# Shaping a nanobody against a Rid family hydrolase

The target is a Rid family hydrolase from Maricaulaceae, possibly one domain of a larger protein. The site spans helices, a neighboring strand and nearby loops.

Target sequence: MKEGPHIWVSGTVAVGEDGQPFAPGDMEAQTRRCLEIIEAALKKLGADMRHVRRTRVFVTDMSAEAQAAFARAHSAVFGDCPPASALYGISALAGPDFLVEVEADAYLAADA

Starting nanobody: QVQLVESGGGLVQAGGSLRLSCAASESLSDNWEVGWFRQAPGPEREFVATINWSGDSTYYRNSVKGRFTISRDNAKNTVYLQMNNMKPEDTAVYYCAAFYFGSGRAREFRFYWGQGTQVTVSS

Co-folded model of the target and the binder:
Amino acid sequence: MKEGPHIWVSGTVAVGEDGQPFAPGDMEAQTRRCLEIIEAALKKLGADMRHVRRTRVFVTDMSAEAQAAFARAHSAVFGDCPPASALYGISALAGPDFLVEVEADAYLAADA
Amino acid sequence: QVQLVESGGGLVQAGGSLRLSCAASESLSDNWEVGWFRQAPGPEREFVATINWSGDSTYYRNSVKGRFTISRDNAKNTVYLQMNNMKPEDTAVYYCAAFYFGSGRAREFRFYWGQGTQVTVSS
């Protein structure tokens, strides 16, 4: 959804191209997949990942290993353009094979 | 805001060893994890190794297991990467990374990179 320069991307889970959960059990791969889907949505609106100002990340596993796996994917995608980010532990997502859900807020100035 | 400074890069012959260091500008605590990534000519940085603050949990990329060892010296706020039996494929700019996880219910996540240090392995 876009209103003026503001873009809101709803919660995104790691759905594969076949409509099935992508890489079950793999937090790092699922986080990267969520971010790929978000990037595709932003590009349809003329934006990209550099315009993301905030991510909220919901995970079903708050173990040190799962947090590190999330961090490896998220930091690689955003590189030198870090958004404000937060990680939330929750009990469940849309299905048992989804480990992570990401929502993103972006800002696209008219002359970006 | 934490600053990370890598050192120890350089030229080494295949089969040789190098030790990289990453000094943090301030004391890190158990809310932090530190690691190494590398970037060869090409688009993205790839994960190499991570270590948690207590030093009892390490994780390695498969291609470096058995050759690379990550360690830390908390008194010096420094993390090391010992690279043994190096191969030309290990040639890259190596970046130190630090991940911060906040203590609240909504864990703030922040990440930081060093400026990188070049490692070149000659055949």
């Amino acid at each position: 959804m876009k209103e003026g320069p503001h873009i809101w991307v709803s919660g995104t889970v790691a759905v594969g191209e076949d409509g099935q959960p992508f890489a079950p059990g793999d937090m790092e791969a699922q986080t990267r997949r969520c971010l790929e889907i978000i990037e595709a949505a932003l590009k349809k609106l003329g934006a990209d990942m550099r315009h993301v100002r905030r991510t909220r990340v919901f995970v079903t596993d708050m173990s040190a290993e799962a947090q590190a796996a999330f961090a490896r994917a998220h930091s690689a995608v955003f590189g030198d353009c870090p958004p404000a980010s937060a990680l939330y532990g929750i009990s469940a997502l849309a299905g048992p094979d989804f480990l992570v859900e990401v929502e993103a807020d972006a800002y696209l100035a008219a002359d970006a | 805001q934490v600053q990370l400074v890598e050192s120890g890069g350089g030229l080494v012959q295949a089969g040789g060893s190098l030790r990289l260091s990453c000094a943090a500008s301030e004391s890190l605590s158990d809310n932090w994890e530190v690691g190494w990534f590398r970037q060869a000519p090409g688009p993205e940085r790839e994960f190499v190794a991570t270590i948690n603050w207590s030093g009892d949990s390490t994780y390695y990329r498969n291609s470096v297991k058995g050759r690379f060892t990550i360690s830390r010296d908390n008194a010096k706020n420094t993390v090391y990467l010992q690279m043994n039996n190096m191969k030309p494929e290990d040639t890259a700019v190596y970046y130190c990374a630090a991940f911060y996880f906040g203590s609240g219910r909504a864990r703030e996540f922040r990440f930081y990179w060093g400026q990188g240090t070049q490692v070149t392995v000659s055949s």

Nothing here is measured in a lab: structures and outcomes alike are computed. Numbering runs sequentially along each chain, without an antibody scheme. Every change is in the binder, and each variant is built on and compared with the current lead, initially the starting nanobody.

## Phe101Val

In the binder's CDR3 loop, Phe101 rests against target Gln67, Phe70, Ala71 and Leu87. How would you describe the impact of valine here? Strongly negative, by prediction. No reliable binding arrangement emerges, perhaps because valine is too short to cover this largely nonpolar patch. Phe101 stays.

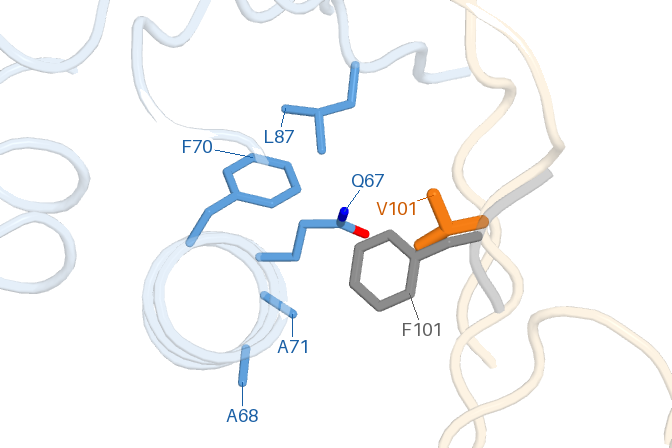
Phe101Val, with the old side chain gray, the new one orange, and target Gln67, Ala68, Phe70, Ala71 and Leu87 blue. The close-ups each come from a single predicted structure, whose polar contacts are dashed; the text goes by what most predictions agree on, which may be fewer bonds.

## Phe109Tyr

Also in CDR3, Phe109 nestles against target Phe70, Ala71, His74 and Ser85, forming a backbone hydrogen bond with Ser85. Your verdict on tyrosine? Detrimental, as computed, so it is dropped. The same contacts persist and do not explain the loss; the added hydroxyl may be costly to bury.

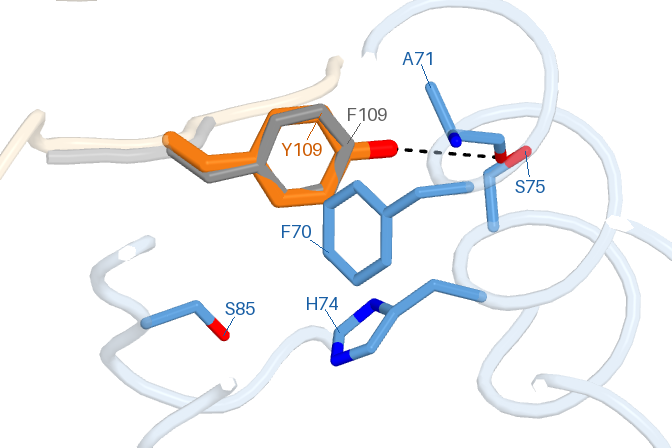
Phe109Tyr beside target Phe70, Ala71, His74 and Ser85.

## Phe109Asn

Now small, polar asparagine replaces that same ring. Is the binder weaker or stronger? Much weaker, the prediction says, with no convincing placement on the target. An amide probably cannot replace the ring's broad nonpolar surface. Phe109 remains.

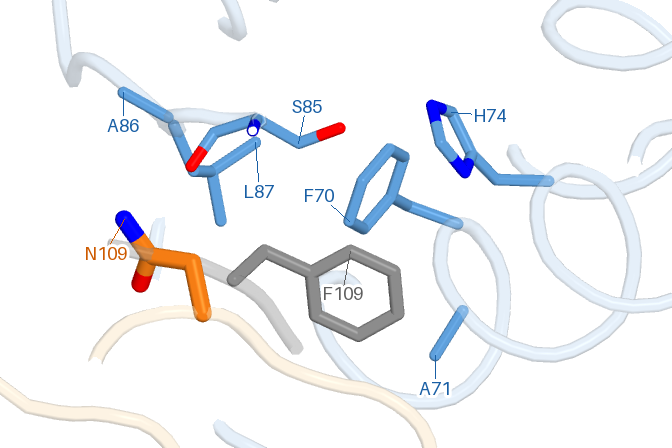
Phe109Asn, overlaid on the earlier complex, near target Phe70, Ala71 and His74.

## Trp32Tyr/Thr50Asp

Trp32 in CDR1 has no lasting target contact, while Thr50 in CDR2 grazes target Arg72. Does this pair of changes reduce binding? No, predicted binding increases, and the variant becomes the current lead.

Tyr32 also lacks steady contact, but Asp50 forms a salt bridge with target Arg72. Pairing opposite charges is the likelier explanation, though this variant alone cannot separate the changes.

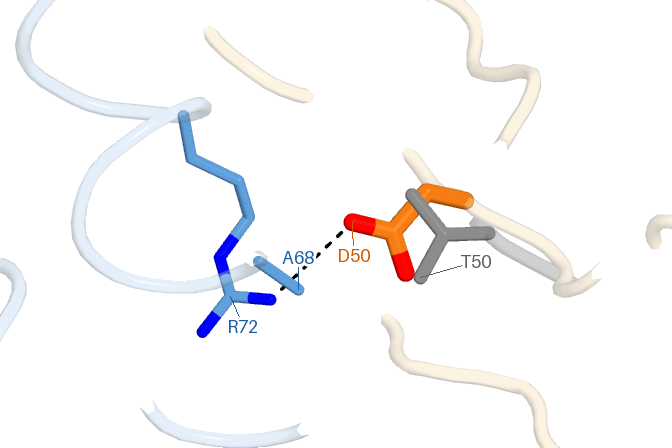
Thr50Asp with target Ala68 and Arg72.

## Phe99Met/Arg105Phe/Glu108Arg/Phe111Ala

Within CDR3, Phe99 leans on target Ala71 and Ser75, and Phe111 on target Ser75 and Pro82. Arg105 brushes the target strand at Leu87 and Tyr88, as Glu108 does at Ser85 and Ala86. Which way does affinity shift? Upward, by prediction, and all four changes carry forward.

Met99 contacts target Ala71, while Phe105, Arg108 and Ala111 touch the target only lightly. Binder framework residue Phe37 gains contact with target Ser75. Removing bulk may let the surfaces settle together, but no single change can claim the credit.

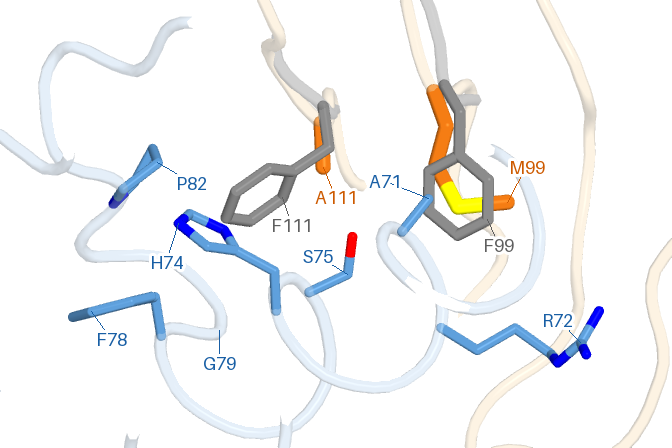
Phe111Ala and Phe99Met near target Ala71, Ser75 and Pro82.

## Asp50Ile/Phe109Trp

Asp50 pairs with target Arg72, and Phe109 sits against target Phe70, Ala71, His74 and Ser85. What impact would you expect from isoleucine and tryptophan? A sharply negative one is predicted, with no dependable complex, and neither is kept. Isoleucine cannot form the salt bridge and tryptophan may crowd its niche; either could be responsible.

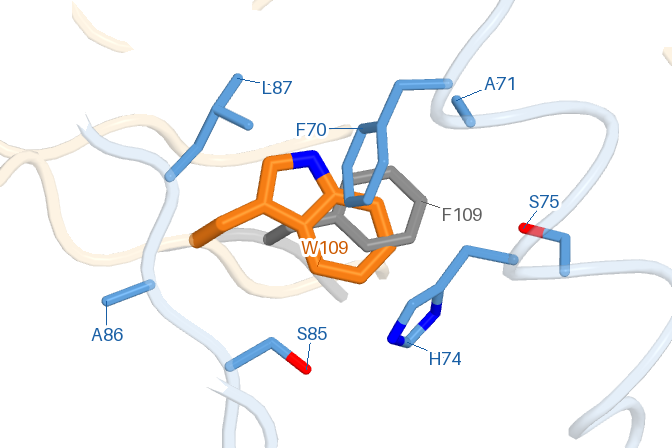
Phe109Trp among target Phe70, Ala71, His74 and Ser85.

## Trp53His

Trp53 in CDR2 makes no consistent contact with the target. What is the verdict on the smaller, more polar histidine? Beneficial, as modelled, and it joins the current lead. His53 makes no consistent contact either, so the contacts leave this gain unexplained.

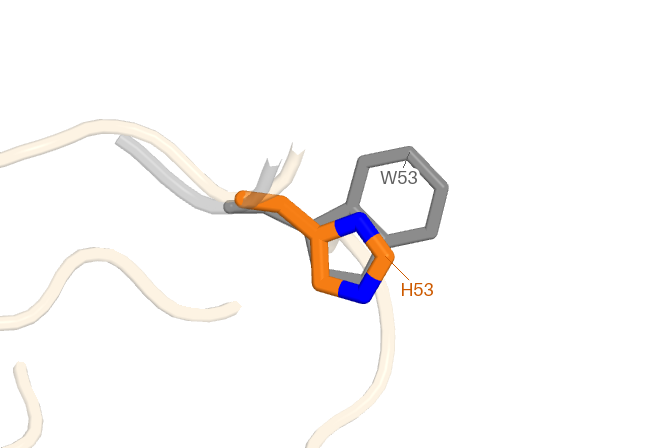
Trp53His, with no target residue close enough to draw.

## Asp50Thr/Met99Phe/Phe105Gly/Arg108Glu

Asp50 pairs with target Arg72, Met99 meets target Ala71, Phe105 now rests on target Tyr88, and Arg108 skims the target strand. Weaker or stronger with all four replaced? Far weaker, by prediction, so the current lead stands.

Thr50 only grazes target Arg72, and Gly105 gives up the packing on target Tyr88. Phe99 adds target Ser75, binder Arg107 hydrogen-bonds to target Met62's backbone, and binder Phe109 gains packing on target Ser85. These additions apparently cannot offset the losses, which include the salt bridge.

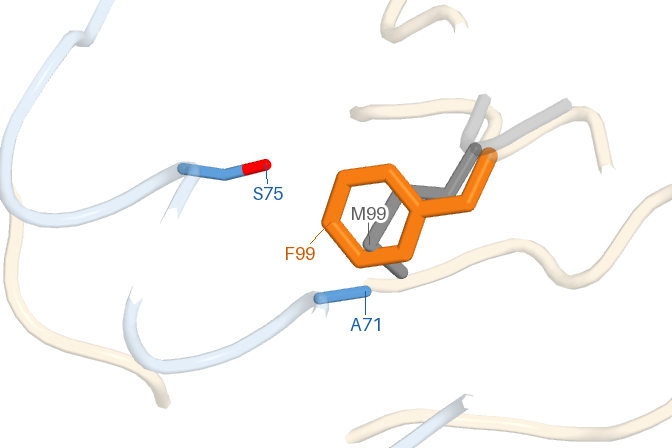
Met99Phe beside target Ala71 and Ser75.

## Arg107Leu/Arg108Tyr

Arg107 in CDR3 lies against target Gln67 and Leu87, hydrogen-bonding to the former and pairing backbones with the latter. Arg108 brushes target Ser85 and Ala86. Does replacing both reduce binding? Yes, predicted binding falls steeply, and both arginines stay. No clear docking emerges. Leucine's side chain cannot hydrogen-bond, which may matter, as may losing two positive charges.

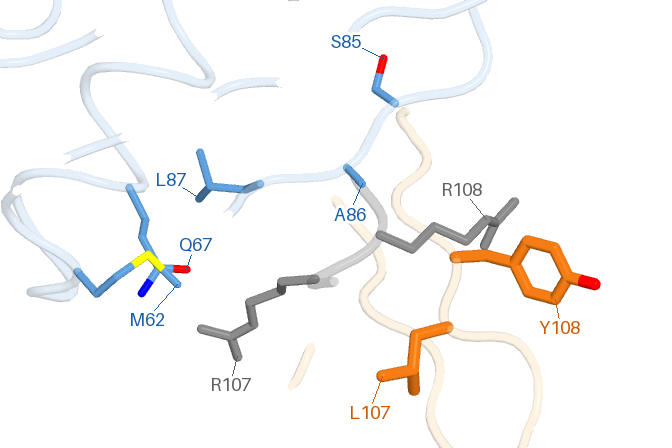
Arg107Leu/Arg108Tyr, overlaid on the earlier complex, near target Gln67, Ser85 and Leu87.

## Phe101Tyr

In the current lead, Phe101 covers target Gln67, Phe70 and Ala71. In which direction does adding a hydroxyl move affinity? Steeply downward, as computed, and the variant is set aside. Its placement is uncertain. Since valine also fares badly, the patch seems to need both reach and a nonpolar tip.

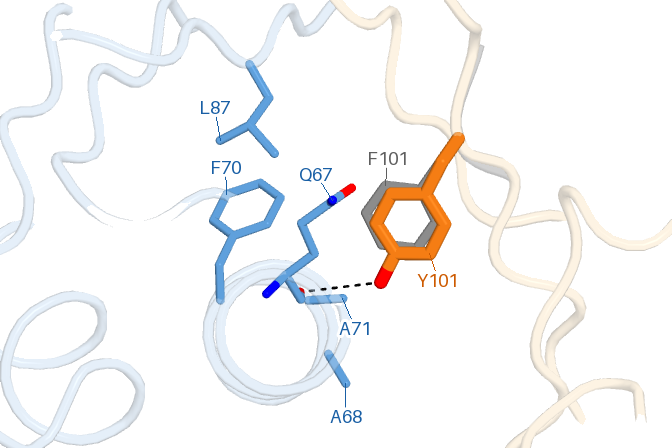
Phe101Tyr against target Gln67, Phe70 and Ala71.

## Asp50Glu/Met99Phe/Arg107Thr/Arg110Gln

Asp50 engages target Arg72, Met99 target Ala71, and Arg107 target Gln67 and Leu87, while CDR3's Arg110 lies on target Pro82. How would you describe the combined impact? Very negative, in the prediction, and nothing carries forward.

Glu50 preserves the salt bridge, and Phe99 adds target Ser75. Thr107 holds target Leu87 but loses Gln67, and Gln110 leaves target Pro82. The lost arginine contacts are plausible causes, though neither is isolated.

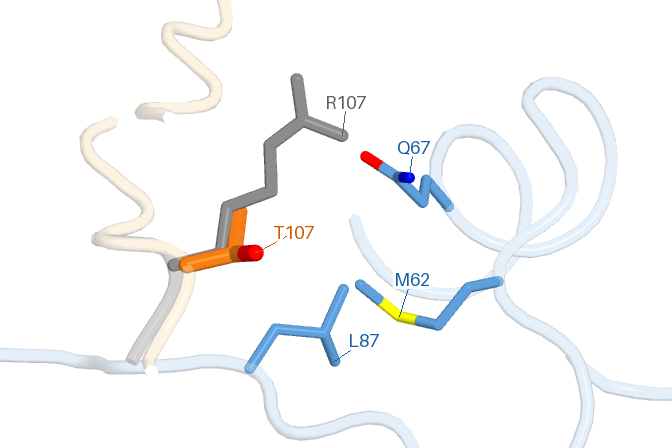
Arg107Thr with target Met62, Gln67 and Leu87.

## Glu33Lys/Phe101Asp

Glu33 in CDR1 just reaches target Ala64 and Ala68, beside the patch under binder Phe101. Your verdict on reversing one charge and introducing another? Highly detrimental, by prediction, and both changes are discarded. No credible complex forms. Burying aspartate against target Phe70 and Ala71 is probably costly, although Lys33 may contribute.

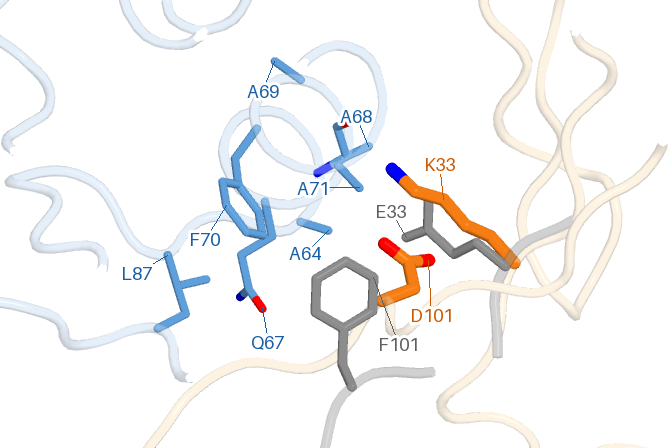
Glu33Lys/Phe101Asp, overlaid on the earlier complex, near target Ala64, Ala68, Phe70 and Ala71.

## Asp50Tyr

Here Asp50, the partner of target Arg72, changes alone. Is the binder weaker or stronger with tyrosine? Much weaker, as modelled, so aspartate stays. Tyr50 presses against target Ala68 and Arg72 but forms no salt bridge. Even with contacts gained elsewhere, packing seems a poor substitute for a complementary charge.

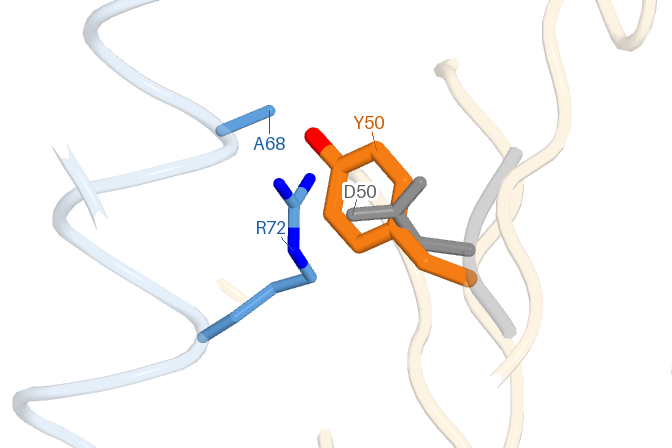
Asp50Tyr beside target Ala68 and Arg72.

## Tyr59Asp

Tyr59 in CDR2 also lies against target Arg72. Does aspartate here reduce binding? Yes, greatly in the prediction, and Tyr59 is retained. The variant finds no settled position. The arginine may need an aromatic surface to rest on more than it needs another nearby acid.

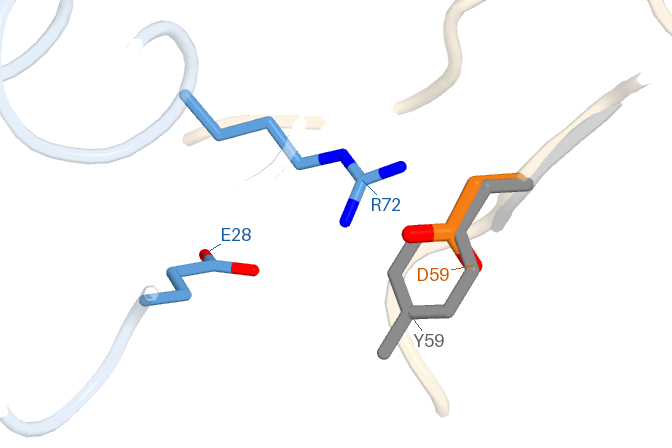
Tyr59Asp, overlaid on the earlier complex, with target Glu28 and Arg72.

## Tyr32Trp

Binder Tyr32 has no steady partner on the target. Which way does restoring tryptophan shift affinity? Neither way; predicted affinity is about unchanged, and the current lead keeps tyrosine. Trp32 still lacks steady contact, while binder Asp50 adds packing on target Arg72. This suggests that Thr50Asp drives the earlier joint gain.

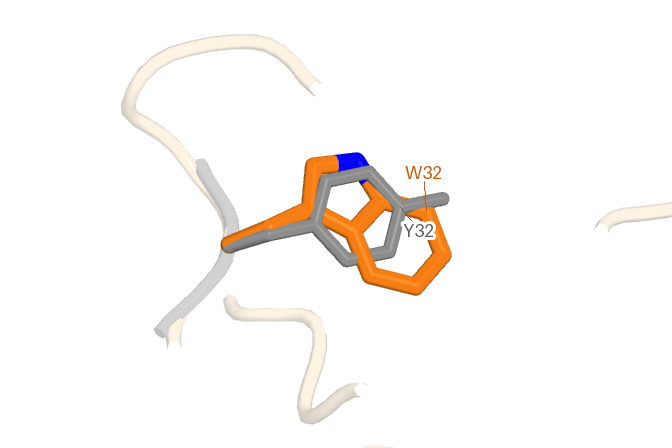
Tyr32Trp, with no target residue near enough to show.

## Tyr59Ile/Arg107Pro/Phe109Pro/Ala111Tyr

Tyr59 supports target Arg72, Arg107 and Phe109 pair backbones with target Leu87 and Ser85, and Ala111 skims target Ser75 and Pro82. What impact do these changes have? A strongly negative one is computed, with no trustworthy arrangement, and none is adopted. Proline lacks a backbone NH and probably disrupts strand pairing, though the other changes may also hurt.

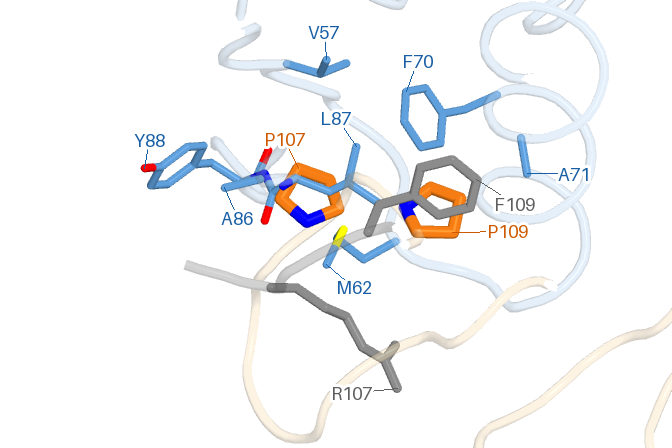
Phe109Pro and Arg107Pro, overlaid on the earlier complex, near target Phe70, Ala86 and Leu87.

## Glu33Thr/Arg107Ile/Arg108Tyr/Phe109Ala

Glu33 and Arg108 touch the target lightly, whereas Arg107 engages target Gln67 and Leu87, and Phe109 target Phe70, Ala71 and His74. What is your verdict? Severely detrimental, by prediction, leaving the current lead in place. The binder cannot be placed reliably. Losing the Phe109 ring is a likely contributor, given the asparagine result.

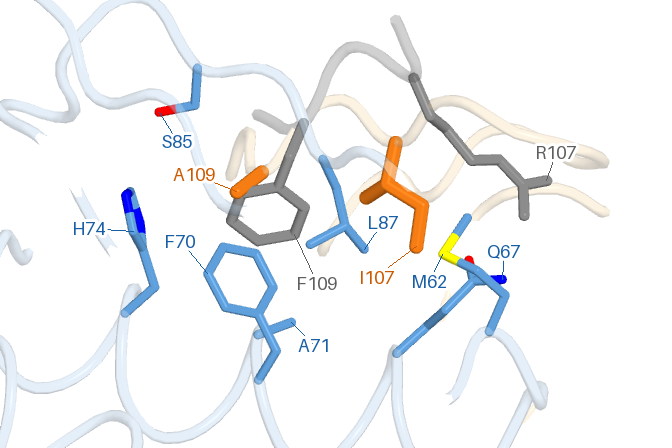
Arg107Ile and Phe109Ala among target Gln67, Phe70, His74 and Leu87.

## Asp50Thr/Ser57Thr/Met99Leu/Arg107Asn

Asp50 pairs with target Arg72, Met99 touches target Ala71, and Arg107 holds target Gln67 and Leu87; CDR2's Ser57 has no regular contact. Weaker or stronger after these changes? Far weaker, as computed, and the variant is dropped.

Thr50 and Leu99 make only glancing contacts, and Thr57 none that last. Asn107 hydrogen-bonds to target Leu87's backbone but misses Gln67. Losing both that contact and the salt bridge plausibly contributes.

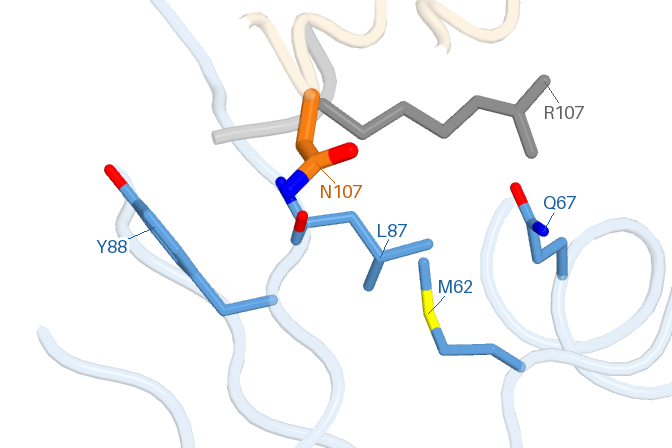
Arg107Asn with target Met62, Gln67, Leu87 and Tyr88.

## The resulting design

The best design carries Trp32Tyr/Thr50Asp/Trp53His/Phe99Met/Arg105Phe/Glu108Arg/Phe111Ala. It is predicted to be far better than the start, with moderate confidence in its interface.

Final sequence: QVQLVESGGGLVQAGGSLRLSCAASESLSDNYEVGWFRQAPGPEREFVADINHSGDSTYYRNSVKGRFTISRDNAKNTVYLQMNNMKPEDTAVYYCAAMYFGSGFARRFRAYWGQGTQVTVSS

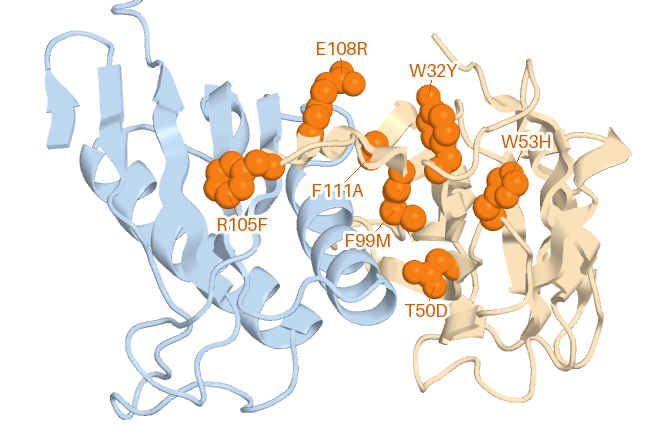
The whole final complex, with the target pale blue, the binder pale orange, and side chains that differ from the start as orange spheres.

## What does this target want from a binder?

The predictions favor phenylalanine at binder positions 101 and 109, over the helical patch around target Phe70 and Ala71. Smaller side chains fare poorly at both, and even tyrosine is disfavored.

Around target Arg72, they favor an acid at binder position 50 and an aromatic ring at 59, with framework Phe37 and Phe47 alongside. Along the target strand, they favor backbone pairing through binder positions 107 and 109, with Arg107 also reaching target Gln67, although that arginine is never changed alone. Binder Glu44 pairs with target Arg32, and binder Trp113 meets target Ser75 and Gly79, but their importance is untested.

Met99, Phe105, Arg108 and Ala111 are favored as a group in the binder, and His53 for reasons the contacts do not show. The predictions argue against removing the charge at binder position 50, trading contacting rings for acids, and probably against prolines in the paired stretch of CDR3.